Refining a nanobody against a Gemmata DUF4279 protein

An aspartate lies among the strands of the DUF4279 domain-containing protein from Gemmata, offering a negative charge on a surface that also holds a valine, a tyrosine and an arginine. This surface is the site for a 123-residue nanobody. Every structure and effect described here is computed rather than measured.

Target sequence: MPGCVLRVDGAEFDPDAFLSASGLVTDTIYHRGDRRSARAIHTTSGFTALVCDEDENGFAGQVRSAIQYLHANSAALSHLRSCPGIAAVLDFGCDFPVQEVAGRFYQLPLALLTECTALGIEIELSVYATQ

Starting nanobody: QVQLQESGGGLVQAGGSLRLTCALSERISDSDALGWFRQPPGKEREFVASLRYDGILTHYTDSVKGRFTISRDNAENTLYLQMNSLKTEDTAVYYCAAIVRIGYPTGSTETYWGQGTQVTVSS

Numbering runs sequentially along each chain, without an antibody scheme. The aspartate is target D91, and at the start it meets R52 and Y53 of the binder's CDR2 loop. CDR1 reaches target R36, while CDR3 meets target E124 and Y128. Each candidate is made from the best design so far, called the parent, and compared with it. All edits are to the binder.

The first candidate carries A33K+I56L, and its predicted interaction with the target benefits. In CDR1, K33 rests against target Y128 as the alanine did. In CDR2, L56 stays against target D27 but leaves L50. Framework contacts with target Q131 also disappear, as does the contact of binder H59 with target P2. These losses do not explain the gain, but the candidate becomes the parent.

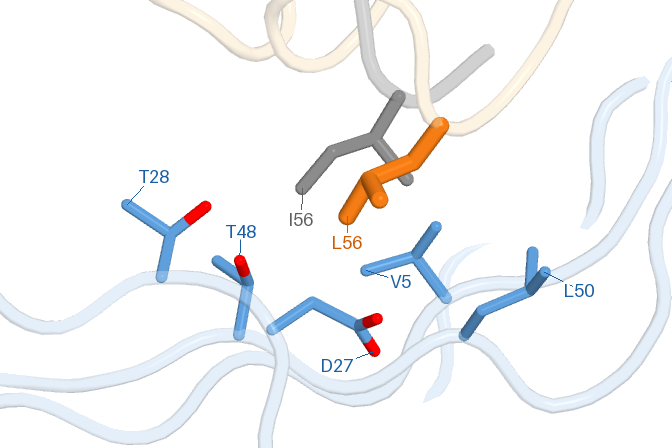
I56L beside target D27 and L50, with the old side chain gray, the new one orange and target residues blue. In every panel, a dashed line is a polar contact in that particular model; some don't hold up in repeat predictions, and the text doesn't count them.

R27H+Y53D appears highly detrimental to predicted binding. In the parent, R27 of CDR1 leans on target R36, while Y53 lies against target V5, R7, T48 and D91 and hydrogen bonds to R7 and D91. The candidate cannot be placed reliably. A plausible cause is that aspartate removes the ring and brings a negative charge next to D91.

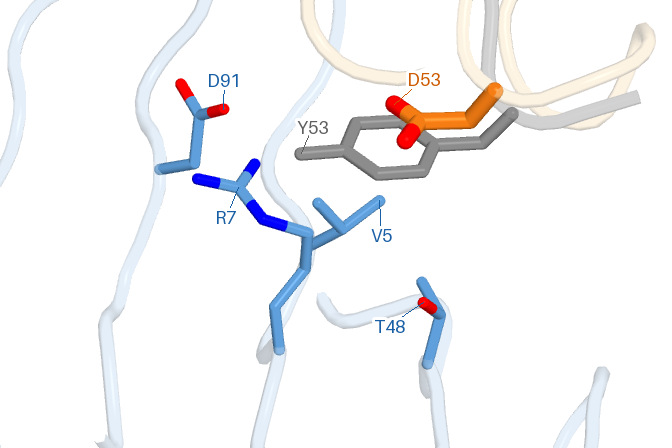
Y53D among target V5, R7, T48 and D91.

The R52S+H59S candidate is predicted to bind far less tightly than the parent. Both edits shorten CDR2 side chains. R52 forms a salt bridge with target D91 and hydrogen bonds to S126 and Y128, and H59 hydrogen bonds to target E54 and the M1 backbone. Serines are probably too short to reach these partners, and no dependable binding mode emerges.

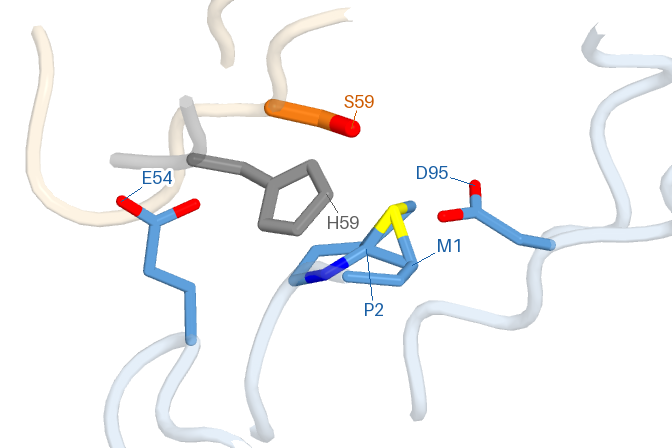
H59S near target M1, P2 and E54.

The binder bearing I28L+L56R falls far behind the parent in the prediction. I28 in CDR1 only grazes target R36, and L56 sits against target D27. An arginine might seem a natural partner for that aspartate, yet the complex becomes uncertain. Its length may be awkward here, although the CDR1 edit could also contribute.

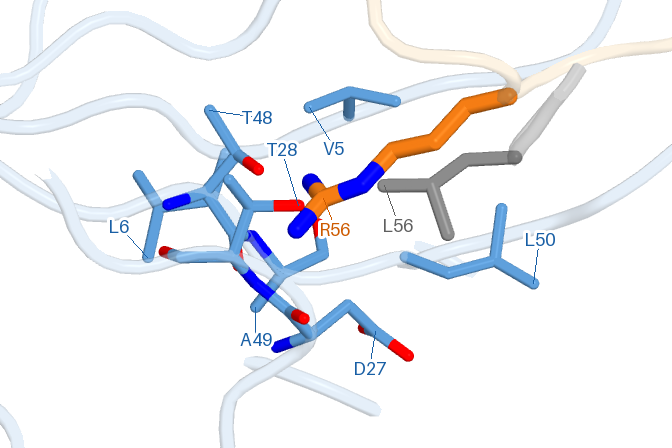
L56R, laid onto the parent's pose, near target D27, T48 and L50.

The computed consequence of R52K+Y53H is greatly weakened binding. These CDR2 edits look conservative, keeping a positive charge and an aromatic ring beside target D91. However, lysine lacks arginine's broad array of hydrogen bond donors, and histidine has less reach than tyrosine. Either difference might explain why the binder finds no convincing position.

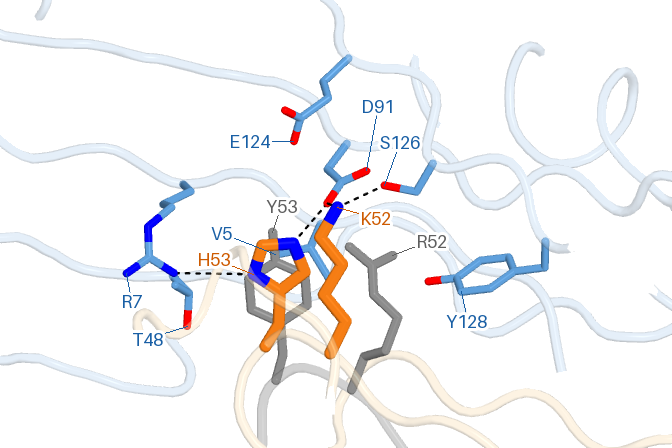
R52K and Y53H with target R7, D91, S126 and Y128.

With R52T+L56T, the modelled interaction suffers badly. Threonine cannot reproduce the salt bridge from position 52 to target D91, and it offers less nonpolar surface than leucine beside target D27. The new contacts are uncertain, but every candidate that replaces R52 has fared poorly, which suggests that the arginine matters.

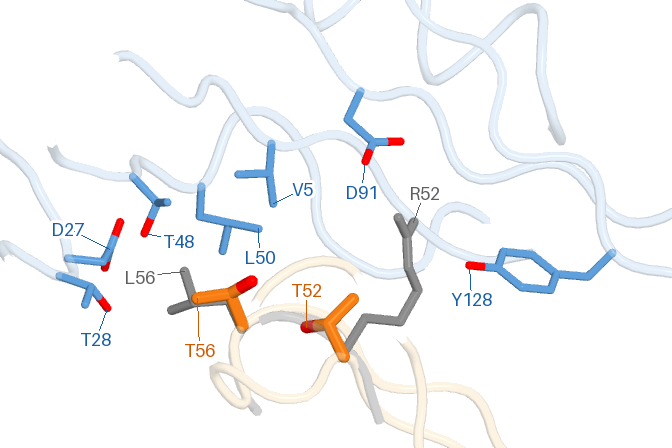
R52T and L56T, laid onto the parent's pose, near target D27, D91 and Y128.

Y53D+L56I is predicted to be very harmful to binding. No trustworthy arrangement of the complex results. The edit at 56 merely restores the starting isoleucine, which fitted against target D27 and L50, so suspicion falls again on exchanging the tyrosine for an acid beside target D91.

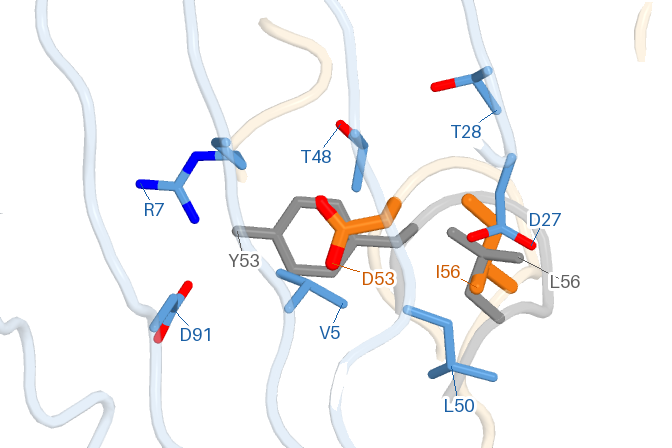
Y53D and L56I with target R7, D27, L50 and D91.

The D54G+T106D candidate is expected to bind more tightly than the parent. Neither position 54 in CDR2 nor 106 in CDR3 touches the target consistently, before or after. Elsewhere, binder R52 loses its hydrogen bond to target Y128, and binder H59 its bond to the target M1 backbone. Glycine may ease the turn of the loop, but the contacts leave the gain unexplained. Both edits pass into the new parent.

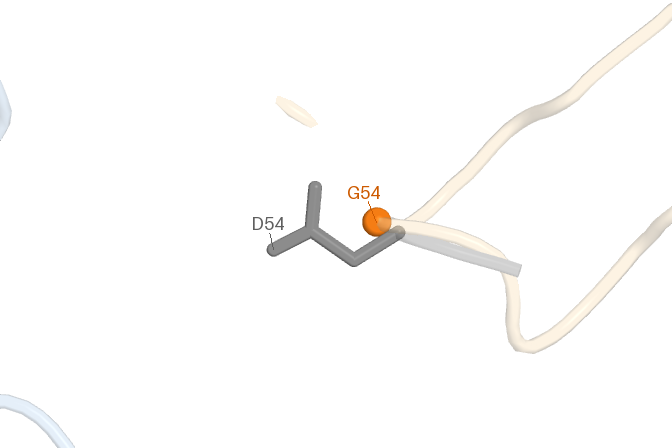
D54G, with no target residue close enough to be drawn.

The binder carrying S29N+Y53H underperforms the parent by a wide computed margin. N29 in CDR1 gains a hydrogen bond to target R36, binder R27 picks up target S37, and R52 regains its bond to target Y128. H53, however, keeps only the contact with target V5, giving up the tyrosine's packing on T48 and D91 and its hydrogen bonds to R7 and D91. That central loss seems to outweigh the additions.

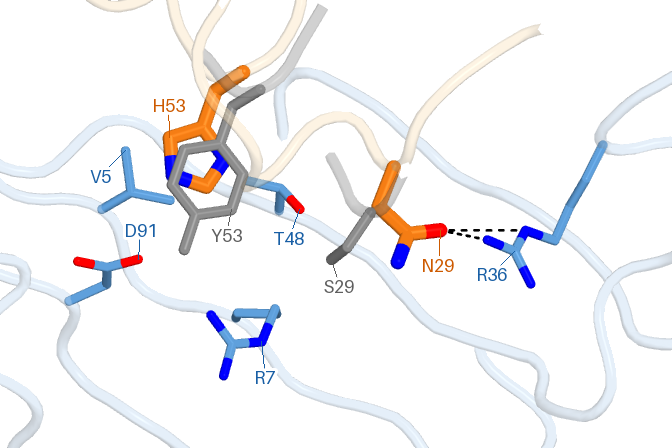
S29N and Y53H with target V5, R7, R36 and D91.

The predicted result of Y53F+I99L is weaker binding. L99 in CDR3 meets target Y128 just as isoleucine did. F53 still lies against target V5 and D91, but it leaves T48 and, lacking a hydroxyl, cannot hydrogen bond to R7 or D91. Although binder R52 recovers its bond to target Y128, the ring alone seems an incomplete substitute for tyrosine.

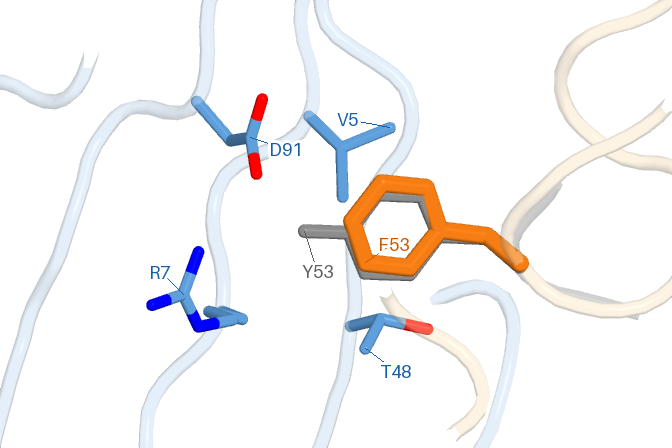
Y53F among target V5, R7, T48 and D91.

The computed interaction between the target and the L56D+I99L candidate suffers severely. The binder can no longer be positioned with confidence. Since I99L was compatible with a defined complex in the previous candidate, L56D is the likelier cause: it puts an acid where leucine rested against the acidic target D27.

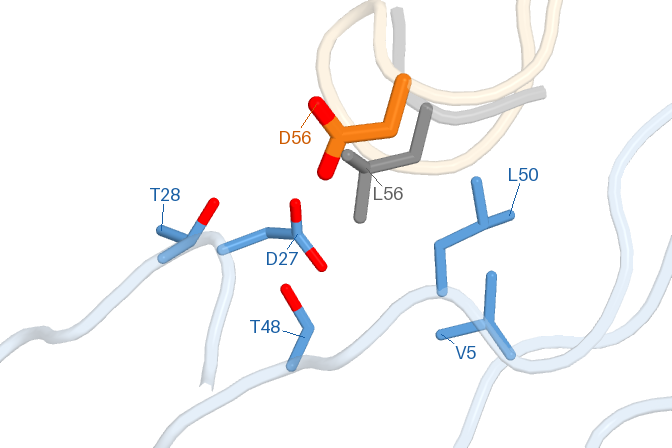
L56D, laid onto the parent's pose, near target D27 and L50.

D32E+R101V appears strongly detrimental to modelled binding. D32 in CDR1 only skims target Y128, whereas R101 in CDR3 forms a salt bridge with target E124 despite lying near the positive R7. Valine removes the repulsion and the attraction together. With the resulting complex unresolved, the lost salt bridge is a reasonable but unproven explanation.

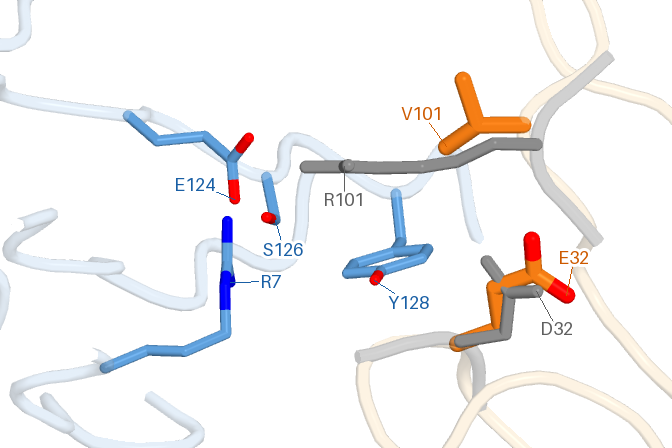
D32E and R101V with target R7, E124 and Y128.

The S29Y+S31G candidate is predicted to bind about as tightly as the parent. In CDR1, Y29 trades a glancing contact with target R36 for a hydrogen bond to R7. G31 still brushes target Y128 but loses the serine's faint contacts with R7 and D91. The changes may be minor or may cancel, and neither is kept.

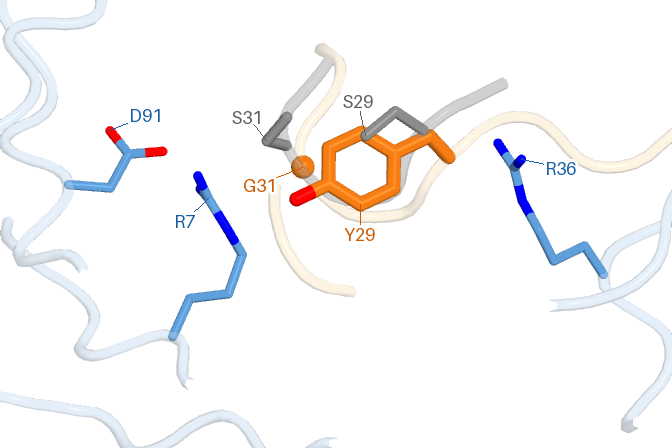
S29Y and S31G near target R7, R36 and D91.

The binder bearing L56I+H59L trails the parent in predicted binding. I56 touches target L50 as well as D27. Farther along CDR2, L59 cannot make the histidine's hydrogen bond to target E54 and scarcely reaches P2 and D95. Losing that polar partner may be the cost, though the edit at 56 also undoes part of an earlier favorable pair.

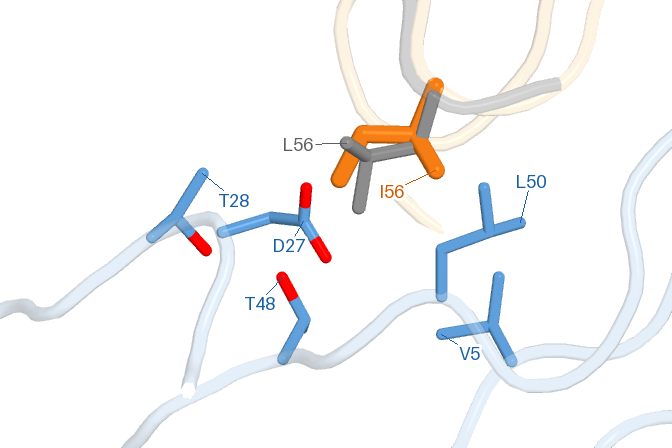
L56I beside target D27 and L50.

The expected consequence of Y53W+R101Q is much weaker binding. Tryptophan is bulkier than tyrosine and lacks the hydroxyl suited to target R7 and D91, while glutamine has no charge to pair with target E124. The candidate has no reliable placement, and either edit could be responsible.

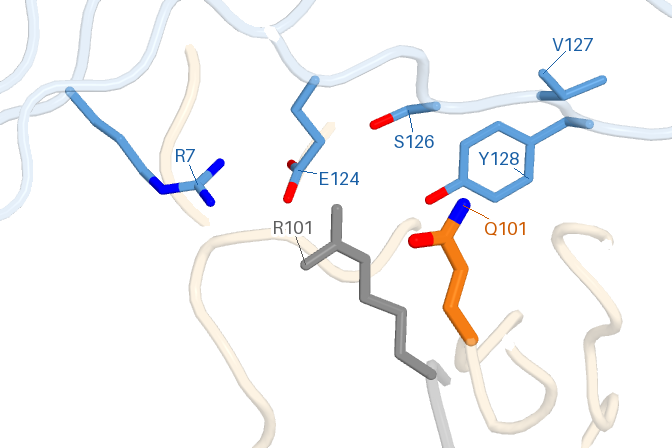
R101Q, laid onto the parent's pose, near target R7 and E124.

With R27W+T58V, the modelled interaction benefits. In CDR1, R27 hardly meets target R36, whereas W27 packs against it. An aromatic face is a good partner for arginine, and the edit also removes a like charge. In CDR2, V58 lightly touches target M1 in addition to E54, and binder R52 now rests on M1 too. The tryptophan offers the clearer explanation, although its effect is not isolated. This candidate becomes the parent.

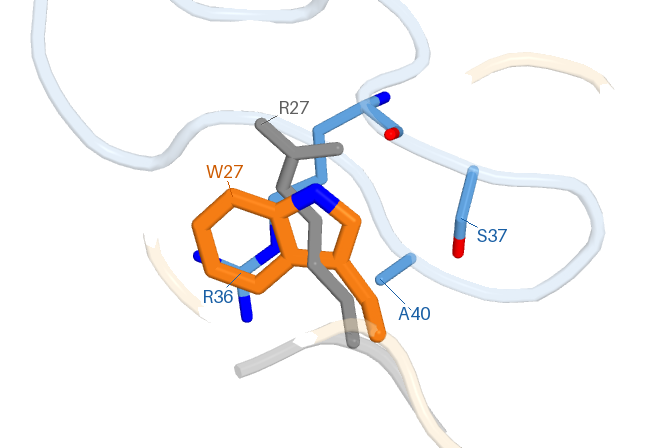
R27W beside target R36, S37 and A40.

S31A+I99V appears inconsequential for predicted binding. A31 in CDR1 keeps the same slight contacts with target R7, D91 and Y128, and V99 in CDR3 still lies against Y128. Framework S25 gains a backbone hydrogen bond to target R39 without evident benefit. Both edited positions seem to tolerate a little trimming, and the parent stays.

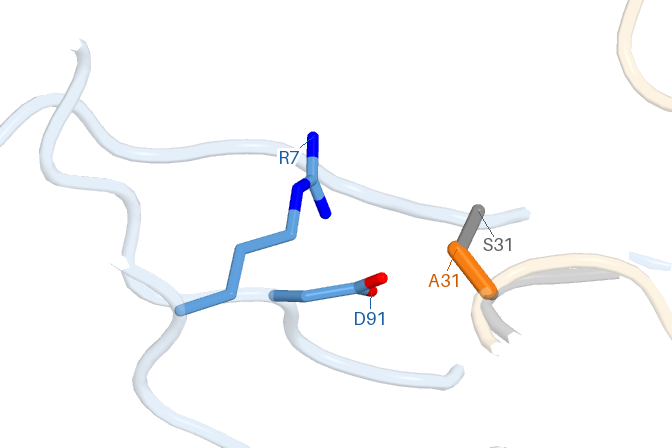
S31A near target R7 and D91.

The L57A+R101P candidate is computed to bind far less tightly than the parent. L57 in CDR2 covers target M1, G3 and V5, a patch that alanine hardly reaches. R101, which in this parent forms salt bridges with target D91 and E124, gives way to a proline with no lasting contact. Binder R52 also leaves target M1. A new salt bridge from binder K33 to target D95 apparently cannot offset the lost packing and charge pairing.

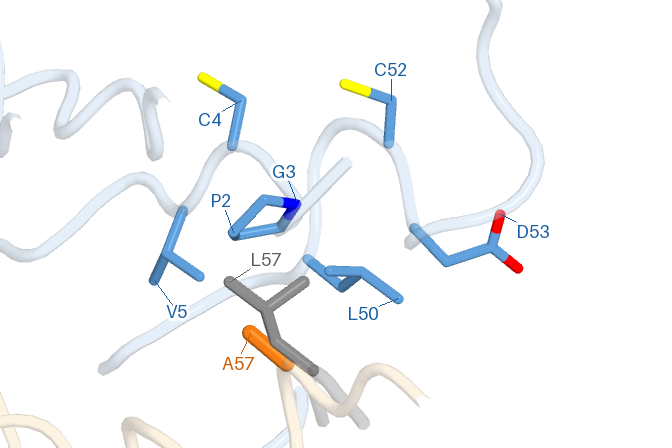
L57A near target G3, V5 and L50.

The best design overall is therefore the one carrying R27W+A33K+D54G+I56L+T58V+T106D. It is predicted to bind far better than the starting nanobody, with moderate confidence in the modelled interface.

Final nanobody: QVQLQESGGGLVQAGGSLRLTCALSEWISDSDKLGWFRQPPGKEREFVASLRYGGLLVHYTDSVKGRFTISRDNAENTLYLQMNSLKTEDTAVYYCAAIVRIGYPDGSTETYWGQGTQVTVSS

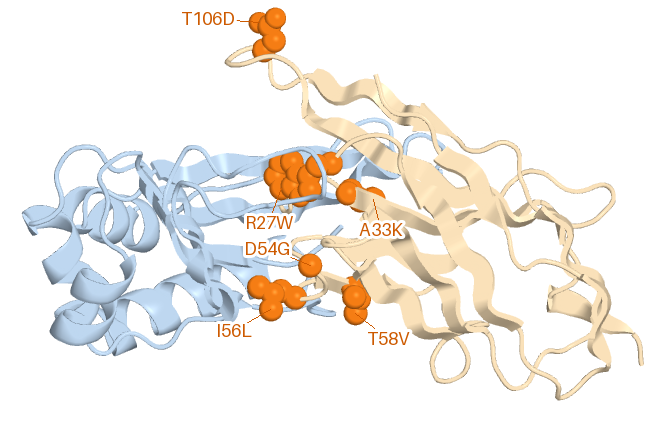
The whole final complex, with the target pale blue, the binder pale orange and side chains that differ from the start as orange spheres.

Against this target, the predictions favor a binder organized around target D91. Binder position 53 is best served by tyrosine, which packs against target V5 and T48 and hydrogen bonds to R7 and D91. Arginine is favored at 52, reaching target D91, S126 and Y128, and at 101, pairing with target D91 and E124. Because the edits come in pairs, these individual preferences are inferences.

Around that center, the predictions favor leucine at 57 over target M1, G3 and V5, an aliphatic residue at 56 against target D27 and L50, histidine at 59 for target E54, and tryptophan at 27 against target R36. Binder K33 and an isoleucine or valine at 99 cover target Y128. Binder G54 and D106 are favored as a pair without steady contact, and positions 29 and 31 allow some variety. The changes to avoid are replacing Y53, R52 or R101, even with similar residues, placing a charge at 56, and giving up the packing at 57 or the hydrogen bond at 59.